# Shaping a minibinder against a bacterial general stress protein

The target is a bacterial general stress protein with an FMN-binding split barrel domain; the sequence here may represent just one domain.

Target sequence: MSSEIIEKSSALVTRSFTGVLGTVDENGVPQLKAMIKTSATGLKEFWFCSNTSSRRVVHIQRNPNASLYFYDEKTFEGLMLTGKAEVSYDDAKRKEFWNDGMKIYYPLGCTDPDFALIKFTAVRGNYYHGLKNTDFDI

Starting minibinder, 63 residues: RRKFTPEQKKILFPYFLKMLEFFGDDSKQKPKVKGLKTPEAEKALEEFLKSPLGQQFADHYLR

This is the structural model for those sequences.
């Protein structure tokens, strides 16, 4: 049962190009943004590209609590992951995610100070399908 | 890595431009993205498609 839920959650993540990142603004209000899923390791660790001055980076630097949501409107499956986000400028990760088309945004290359990464680390998940939802630890 | 035909790139290009605008919403380079010329954007798509993320993008929009 738990193995099936994790398998279905993983499949949903794999087929998703984007996920919705939830952050908490300075007034405690949840804020949502569709993010391009740059990298995912199982259900535990996700990476997104962002700009240093973006709202998400500002939110995360003040409050690391975050959520990440995936949804398939063909199957009506949903997955909410809850955990922590952090901003990273790690040289190895920026180099890993870099392609030369990104020079449009980052004229100084993969070490451009505006080139920020967001790392989301999940601790719990909730998988929804049909008339049932299941909480699980990651 | 999957290679893409000129016809496939033609299909992908308008989606790529929308993705650039979406990602660039709060970028310091927003005016440059708005003024991006077609050859520059086409070159950026070529480089993007070489990446694993670009492959996923193409799979998503060419299905």
């Amino acid at each position: 049962m738990s193995s099936e839920i994790i398998e279905k959650s993983s499949a949903l993540v794999t087929r998703s190009f984007t996920g919705v990142l939830g952050t908490v603004d300075e007034n405690g209000v949840p804020q949502l943004k569709a993010m391009i899923k740059t990298s995912a390791t199982g259900l535990k660790e996700f990476w997104f590209c962002s700009n240093t001055s973006s709202r998400r980076v500002v939110h995360i630097q003040r409050n690391p609590n975050a959520s990440l949501y995936f949804y398939d409107e063909k199957t009506f499956e949903g997955l909410m992951l809850t955990g922590k986000a952090e901003v990273s400028y790690d040289d190895a990760k920026r180099k890993e995610f870099w392609n030369d088309g990104m020079k449009i945004y980052y004229p100084l290359g993969c070490t451009d100070p505006d080139f920020a990464l967001i790392k989301f680390t999940a601790v719990r998940g909730n998988y929804y399908h049909g008339l049932k939802n299941t909480d699980f630890d990651i | 890595r999957r290679k893409f035909t000129p016809e496939q790139k033609k299909i992908l290009f308008p989606y790529f431009l929308k993705m650039l605008e979406f990602f660039g919403d709060d970028s310091k380079q927003k005016p440059k993205v708005k003024g991006l010329k077609t050859p520059e954007a086409e070159k950026a798509l070529e480089e993007f498609l070489k990446s694993p993320l670009g492959q996923q993008f193409a799979d998503h929009y060419l299905r």

The target's site combines nonpolar and aromatic side chains (Phe17, Ala34, Met35, Ile36, Ile104, Tyr105) with polar and charged ones (Lys37, Asn51, Ser53, Arg56, Asn99, Asp100, Asp114). All structures and binding outcomes here are computed, not measured. Each variant is compared with its parent, the best design so far.

## 1. Gly24Ala + Phe48Thr

Swapping in Gly24Ala + Phe48Thr is predicted to strengthen binding. Phe48, in binder helix 3, only grazes target Asn99, whereas threonine hydrogen-bonds to it. Alanine adds little contact but may stiffen its loop. Either could help, and both carry forward.

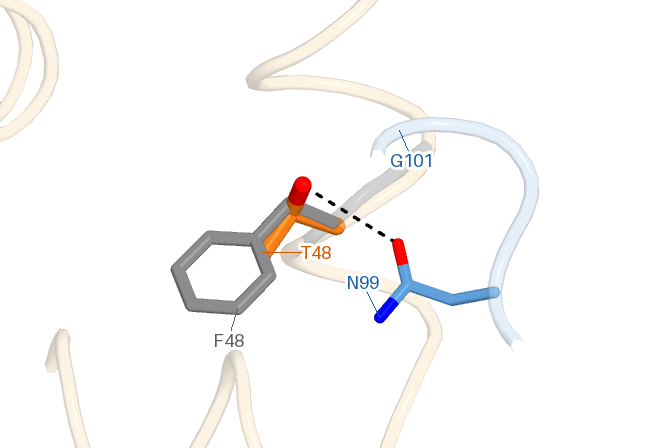
Phe48Thr, with the old side chain gray, the new one orange, and target Asn99 and Gly101 blue. The close-ups each come from a single predicted structure, whose polar contacts are dashed; the description keeps to bonds found in a majority of the models.

## 2. Ala24Tyr + Glu47Asp

The Ala24Tyr + Glu47Asp variant is expected to bind worse. The new loop tyrosine rests against target Tyr105, and the shorter acid still touches target Asp100. Binder Asp25 loses its salt bridge to target Arg56, so the ring may disturb the loop.

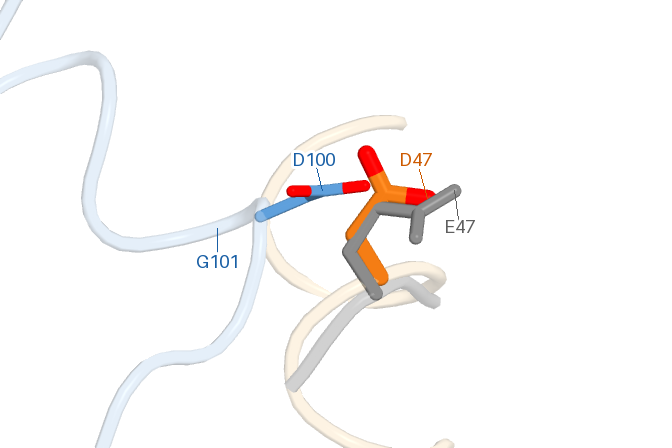
Glu47Asp beside target Asp100 and Gly101.

## 3. Lys32Met + Leu36Ile + Glu47Thr + Ser51Leu

This set seems to hurt predicted binding badly. In the parent, Leu36, Glu47 and Ser51 meet target Ile104, Asp100 and Asn99 respectively, while binder Lys32 makes only glancing contact. The variant cannot be placed reliably, leaving the cause unknown.

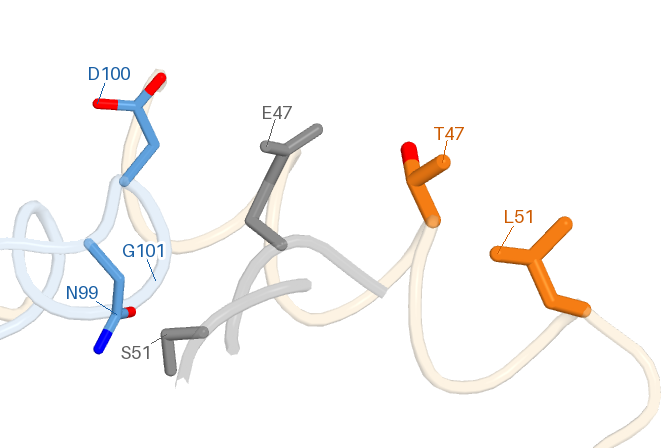
Glu47Thr + Ser51Leu laid onto the parent's pose, near target Asn99 and Asp100.

## 4. Phe22Trp + Ala24Ile + Asp26Gln + Phe57Asp

Consider these four mutations: together they sharply weaken modelled binding. No dependable pose emerges. Binder Phe57 lies against target Phe17 in the parent, and a charge probably suits that ring poorly. Binder Asp26's hydrogen bonds to target Asn51 and Ser53 are also at risk.

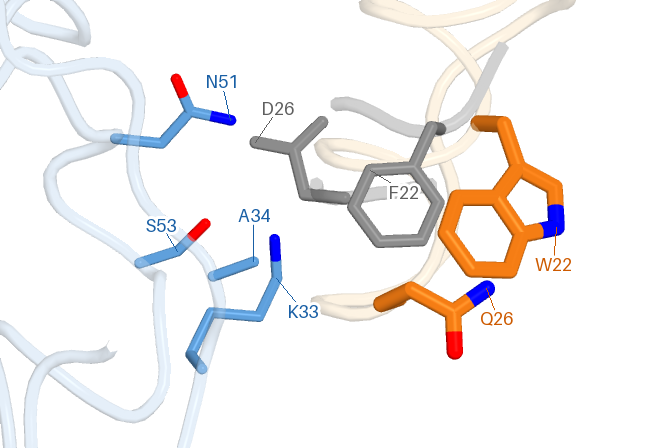
Phe22Trp + Asp26Gln laid onto the parent's pose, near target Ala34, Asn51 and Ser53.

## 5. Leu20Phe + Phe22Tyr + Ala24Val + Val33Asp

Making these swaps gives a weaker predicted binder. Leu20, in binder helix 1, contacts target Ile104 and Tyr105 and makes a backbone hydrogen bond to the latter. With phenylalanine, that bond and the Ile104 contact disappear in a shifted pose. Binder Asp33 finds no lasting partner.

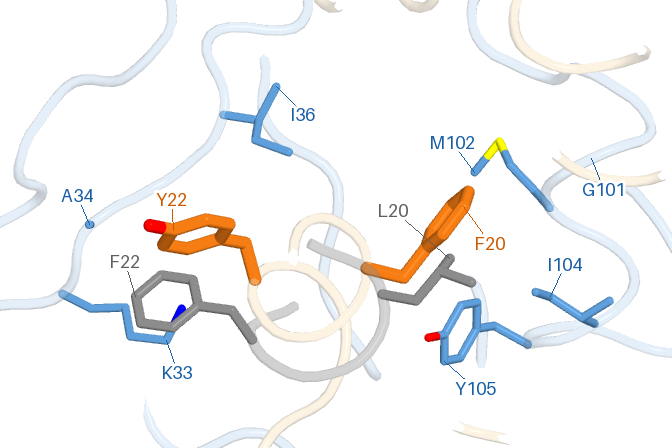
Phe22Tyr + Leu20Phe near target Ala34, Ile36 and Tyr105, with the parent laid onto the new pose.

## 6. Leu20Arg + Asp25His + Glu47Asp + His60Phe

This variant is computed to bind far worse. The pose moves, binder His25 cannot replace the salt bridge to target Arg56, and binder Arg20 keeps its backbone bond to target Tyr105 but loses the packing. The other two positions keep their partners.

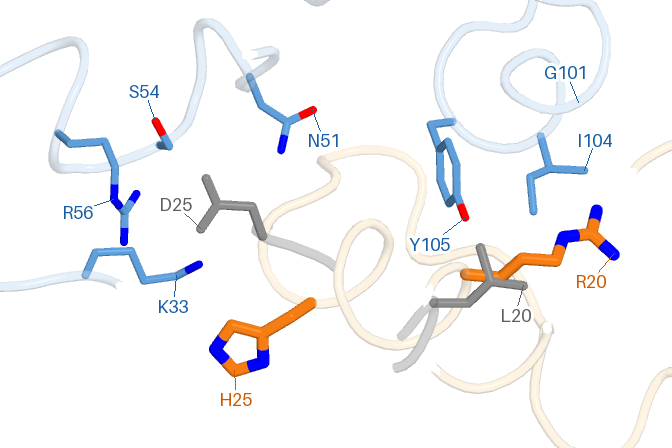
Leu20Arg + Asp25His with target Arg56, Ile104 and Tyr105.

## 7. Phe23Met + Glu47Tyr

This pair appears to reduce predicted binding. Binder Phe23 spans target Met35 and Ile36, while methionine holds only Ile36, suggesting that the broad ring fills this surface better. Binder Tyr47 still meets target Asp100.

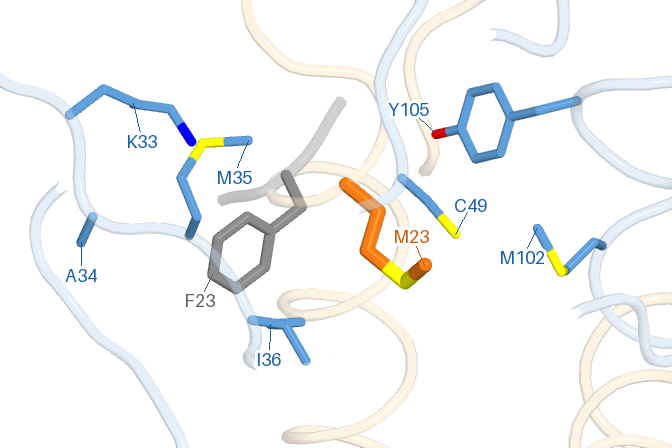
Phe23Met among target Met35, Ile36 and Tyr105.

## 8. Asp26Gln + Ala44Gln + Ser51Leu + Gln56Asp

Take these four together: expected binding falls steeply. The parent's small Ala44 and Ser51 sit against target Ile104 and Asn99. Larger replacements might crowd them, but without a trustworthy pose this is conjecture.

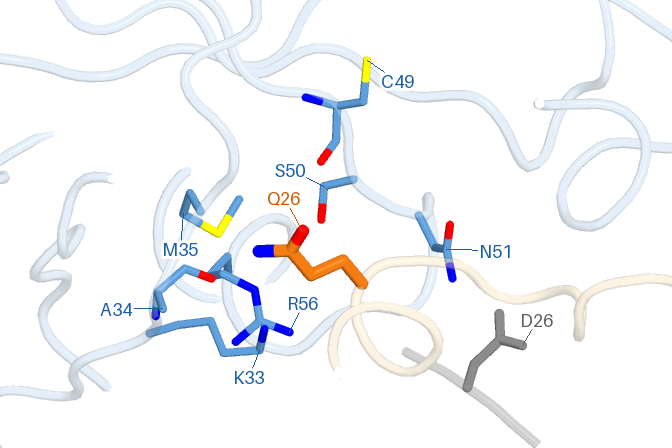
Asp26Gln laid onto the parent's pose, near target Asn51 and Arg56.

## 9. Leu20Tyr + Phe23Ile

Introducing Leu20Tyr + Phe23Ile is predicted to weaken binding. The binder shifts, and its Tyr20 loses target Ile104 and the backbone bond to target Tyr105. Binder Ile23 trades target Met35 and Ile36 for Cys49. Helix 1 seems sensitive to side-chain shape.

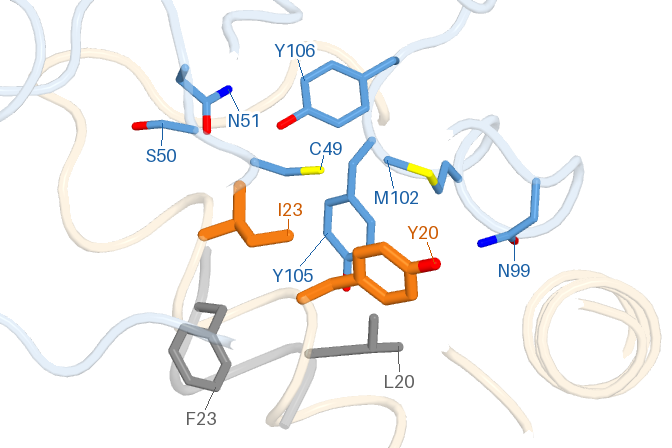
Phe23Ile + Leu20Tyr with target Cys49, Met102 and Tyr105.

## 10. Leu20Ser + Phe22Tyr + Ala24Leu + Ser51Asn

This variant is expected to bind much worse. Its placement is uncertain, so contacts cannot explain why. Small, polar serine is plausibly a poor substitute for leucine against target Ile104 and Tyr105.

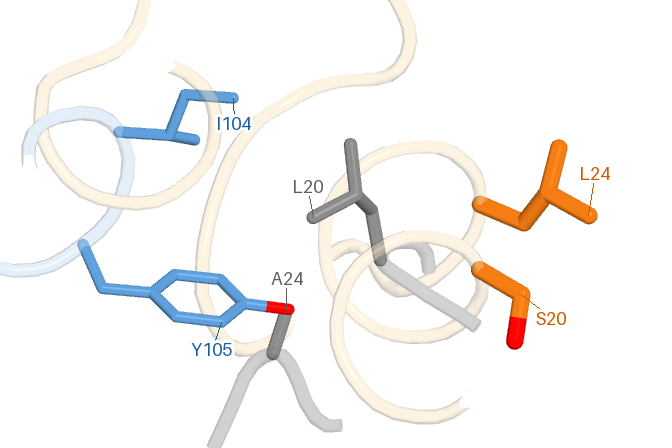
Leu20Ser + Ala24Leu laid onto the parent's pose, beside target Ile104 and Tyr105.

## 11. Leu36Val + Phe57Trp

This pair looks very damaging to modelled binding. The loop valine still touches target Ile104, and the helix 4 tryptophan still touches target Phe17. Binder Lys28 loses a salt bridge to target Asp114, but the contacts do not readily explain so large a drop.

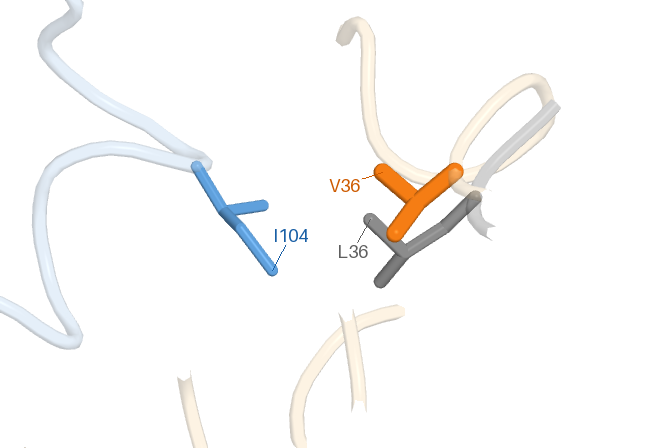
Leu36Val beside target Ile104.

## 12. Ala24Leu + Gln29Lys

Now for Ala24Leu + Gln29Lys, which lowers predicted affinity. Gln29, in binder helix 2, hydrogen-bonds to target Asn51 and leans on target Tyr105; lysine does neither. Binder Leu24 picks up both partners, apparently without making up the loss.

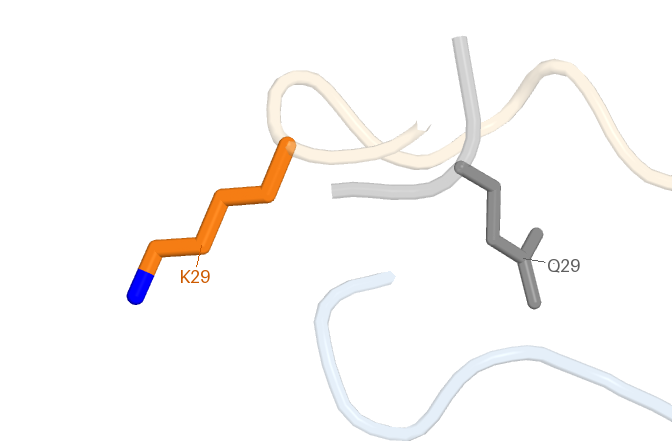
Gln29Lys, with the parent laid onto the new pose and no target residue close enough to draw.

## 13. Leu20Tyr + His60Leu

Swapping in this pair leaves a weaker binder, by prediction. Binder Leu60 retains target Phe17. Binder Tyr20 keeps its packing partners, but a hydrogen bond to target Ile104's backbone replaces the one to Tyr105, and the pose shifts. The ring may be too bulky for leucine's place.

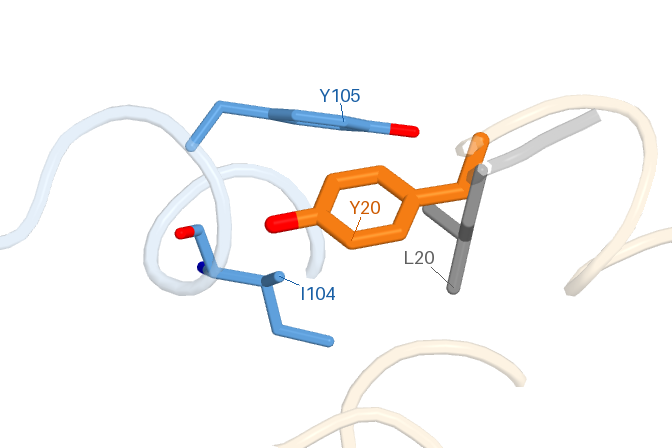
Leu20Tyr against target Ile104 and Tyr105.

## 14. Phe23Ile + Asp25Asn + Gln29Trp + Ser51Tyr

This variant is modelled to bind far worse. Binder Trp29 reaches target Tyr105, Pro107 and Asp114 but gives up Asn51. The binder's neutral Asn25 loses the salt bridge to target Arg56, and its Ile23 loses target Met35. New contacts need not repay old ones.

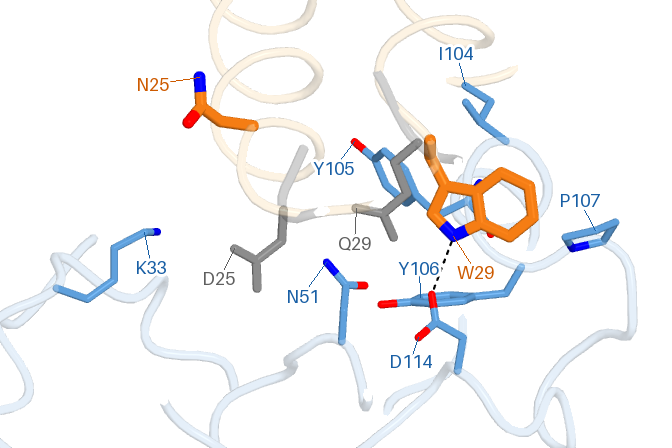
Gln29Trp + Asp25Asn with target Asn51, Tyr105, Pro107 and Asp114.

## 15. Leu20Trp + Gln29Ile

These two seem to hurt computed binding. Tryptophan stays against target Tyr105 but loses the backbone bond and target Ile104. Isoleucine meets target Asp114, and its nonpolar side chain cannot hydrogen-bond to target Asn51.

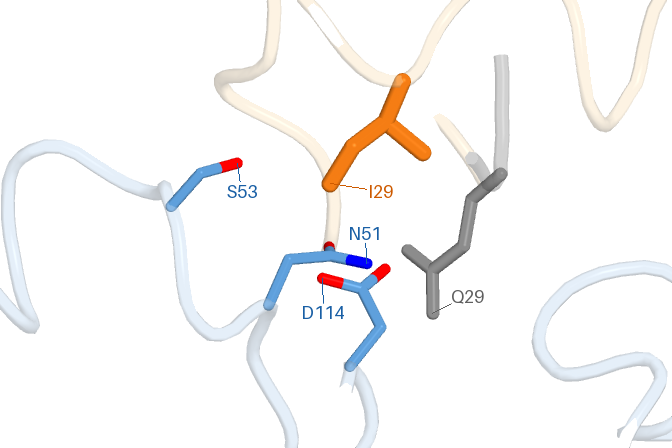
Gln29Ile near target Asn51, Ser53 and Asp114, with the parent laid onto the new pose.

## 16. Leu53Ile + Phe57Lys

Turn to Leu53Ile + Phe57Lys, which weakens predicted binding. In binder helix 4, isoleucine loses its hold on target Ile36, and lysine replaces a ring against target Phe17. Both probably cover this nonpolar patch less well.

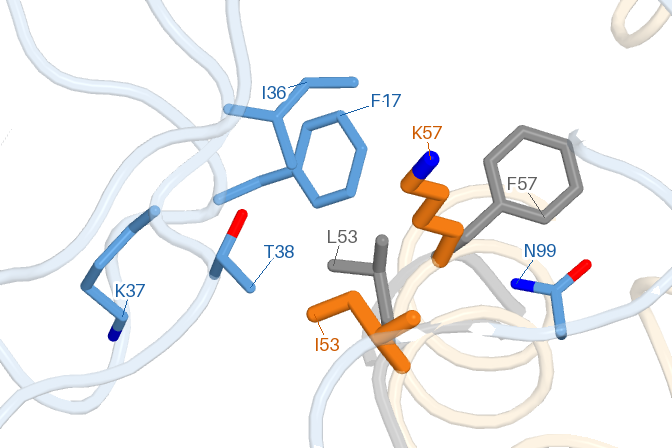
Leu53Ile + Phe57Lys with target Phe17, Ile36, Lys37 and Thr38.

## 17. Lys32Arg + Glu47Asp

Bringing in Lys32Arg + Glu47Asp is expected to strengthen binding. Where lysine only brushes the target, arginine hydrogen-bonds to target Tyr105's backbone and rests on target Pro107. Binder Asp47 remains near the like-charged target Asp100. Arginine seems the likelier contributor, although no variant isolates it. Both carry forward.

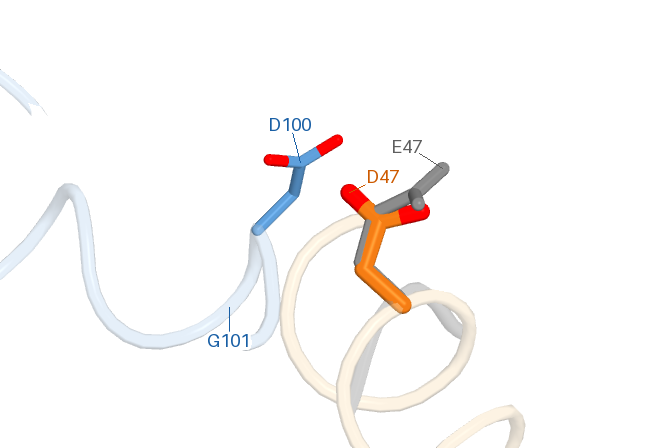
Glu47Asp near target Asp100 and Gly101.

## 18. Asp26Ser + Pro39Ala + Leu53Met + His60Tyr

This variant is predicted to bind better. Serine gives up a hydrogen bond to target Ser53 but removes a negative charge near target Asp114, probably easing repulsion. Flexible methionine reaches target Phe17 as well as Ile36. Tyrosine keeps the Phe17 contact, and binder position 39 stays off the interface. All four are kept, their separate contributions unresolved.

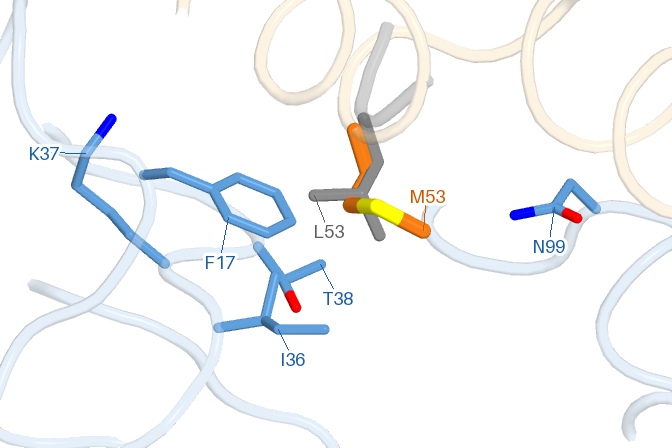
Leu53Met with target Phe17 and Ile36.

## What this target wants

Variant 18 is the best overall, with far better predicted binding than the start. It carries Gly24Ala + Asp26Ser + Lys32Arg + Pro39Ala + Glu47Asp + Phe48Thr + Leu53Met + His60Tyr.

Final sequence: RRKFTPEQKKILFPYFLKMLEFFADSSKQKPRVKGLKTAEAEKALEDTLKSPMGQQFADYYLR

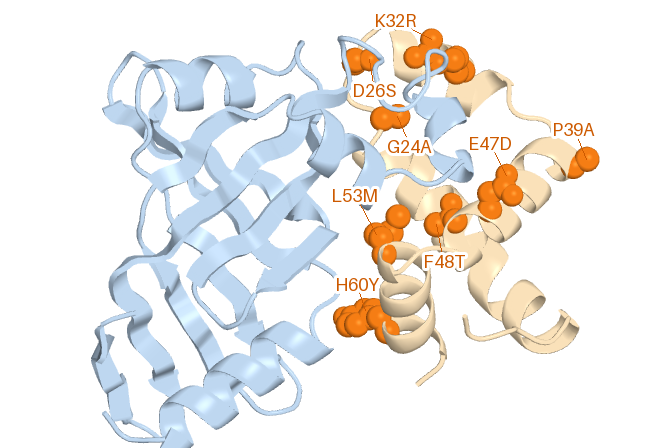
The final complex, with the target pale blue, the binder pale orange, and side chains changed from the start as orange spheres.

The predictions favor nonpolar cover on two patches. Around target Ile104 and Tyr105, the binder supplies Leu20, Ala24, Val33, Leu36 and Ala44. Around target Phe17 and Ala34 through Ile36, it supplies methionines at 19 and 53 and aromatic rings at 22, 23, 57, 60 and 61.

They also favor specific polar partners on the binder: an acid at 25 for target Lys33 and Arg56, glutamine at 29 for target Asn51, and arginine at 32 for the target backbone at Ile104 and Tyr105. Small, neutral polar residues seem to suit binder positions 26, 48 and 51.

Because every variant combines mutations, advice on single positions is inferred. With that caution, the predictions argue against aromatic or polar replacements for binder Leu20, bulk at 24 or 51, charge at 57, and giving up the binder's Phe23, Asp25 or Gln29.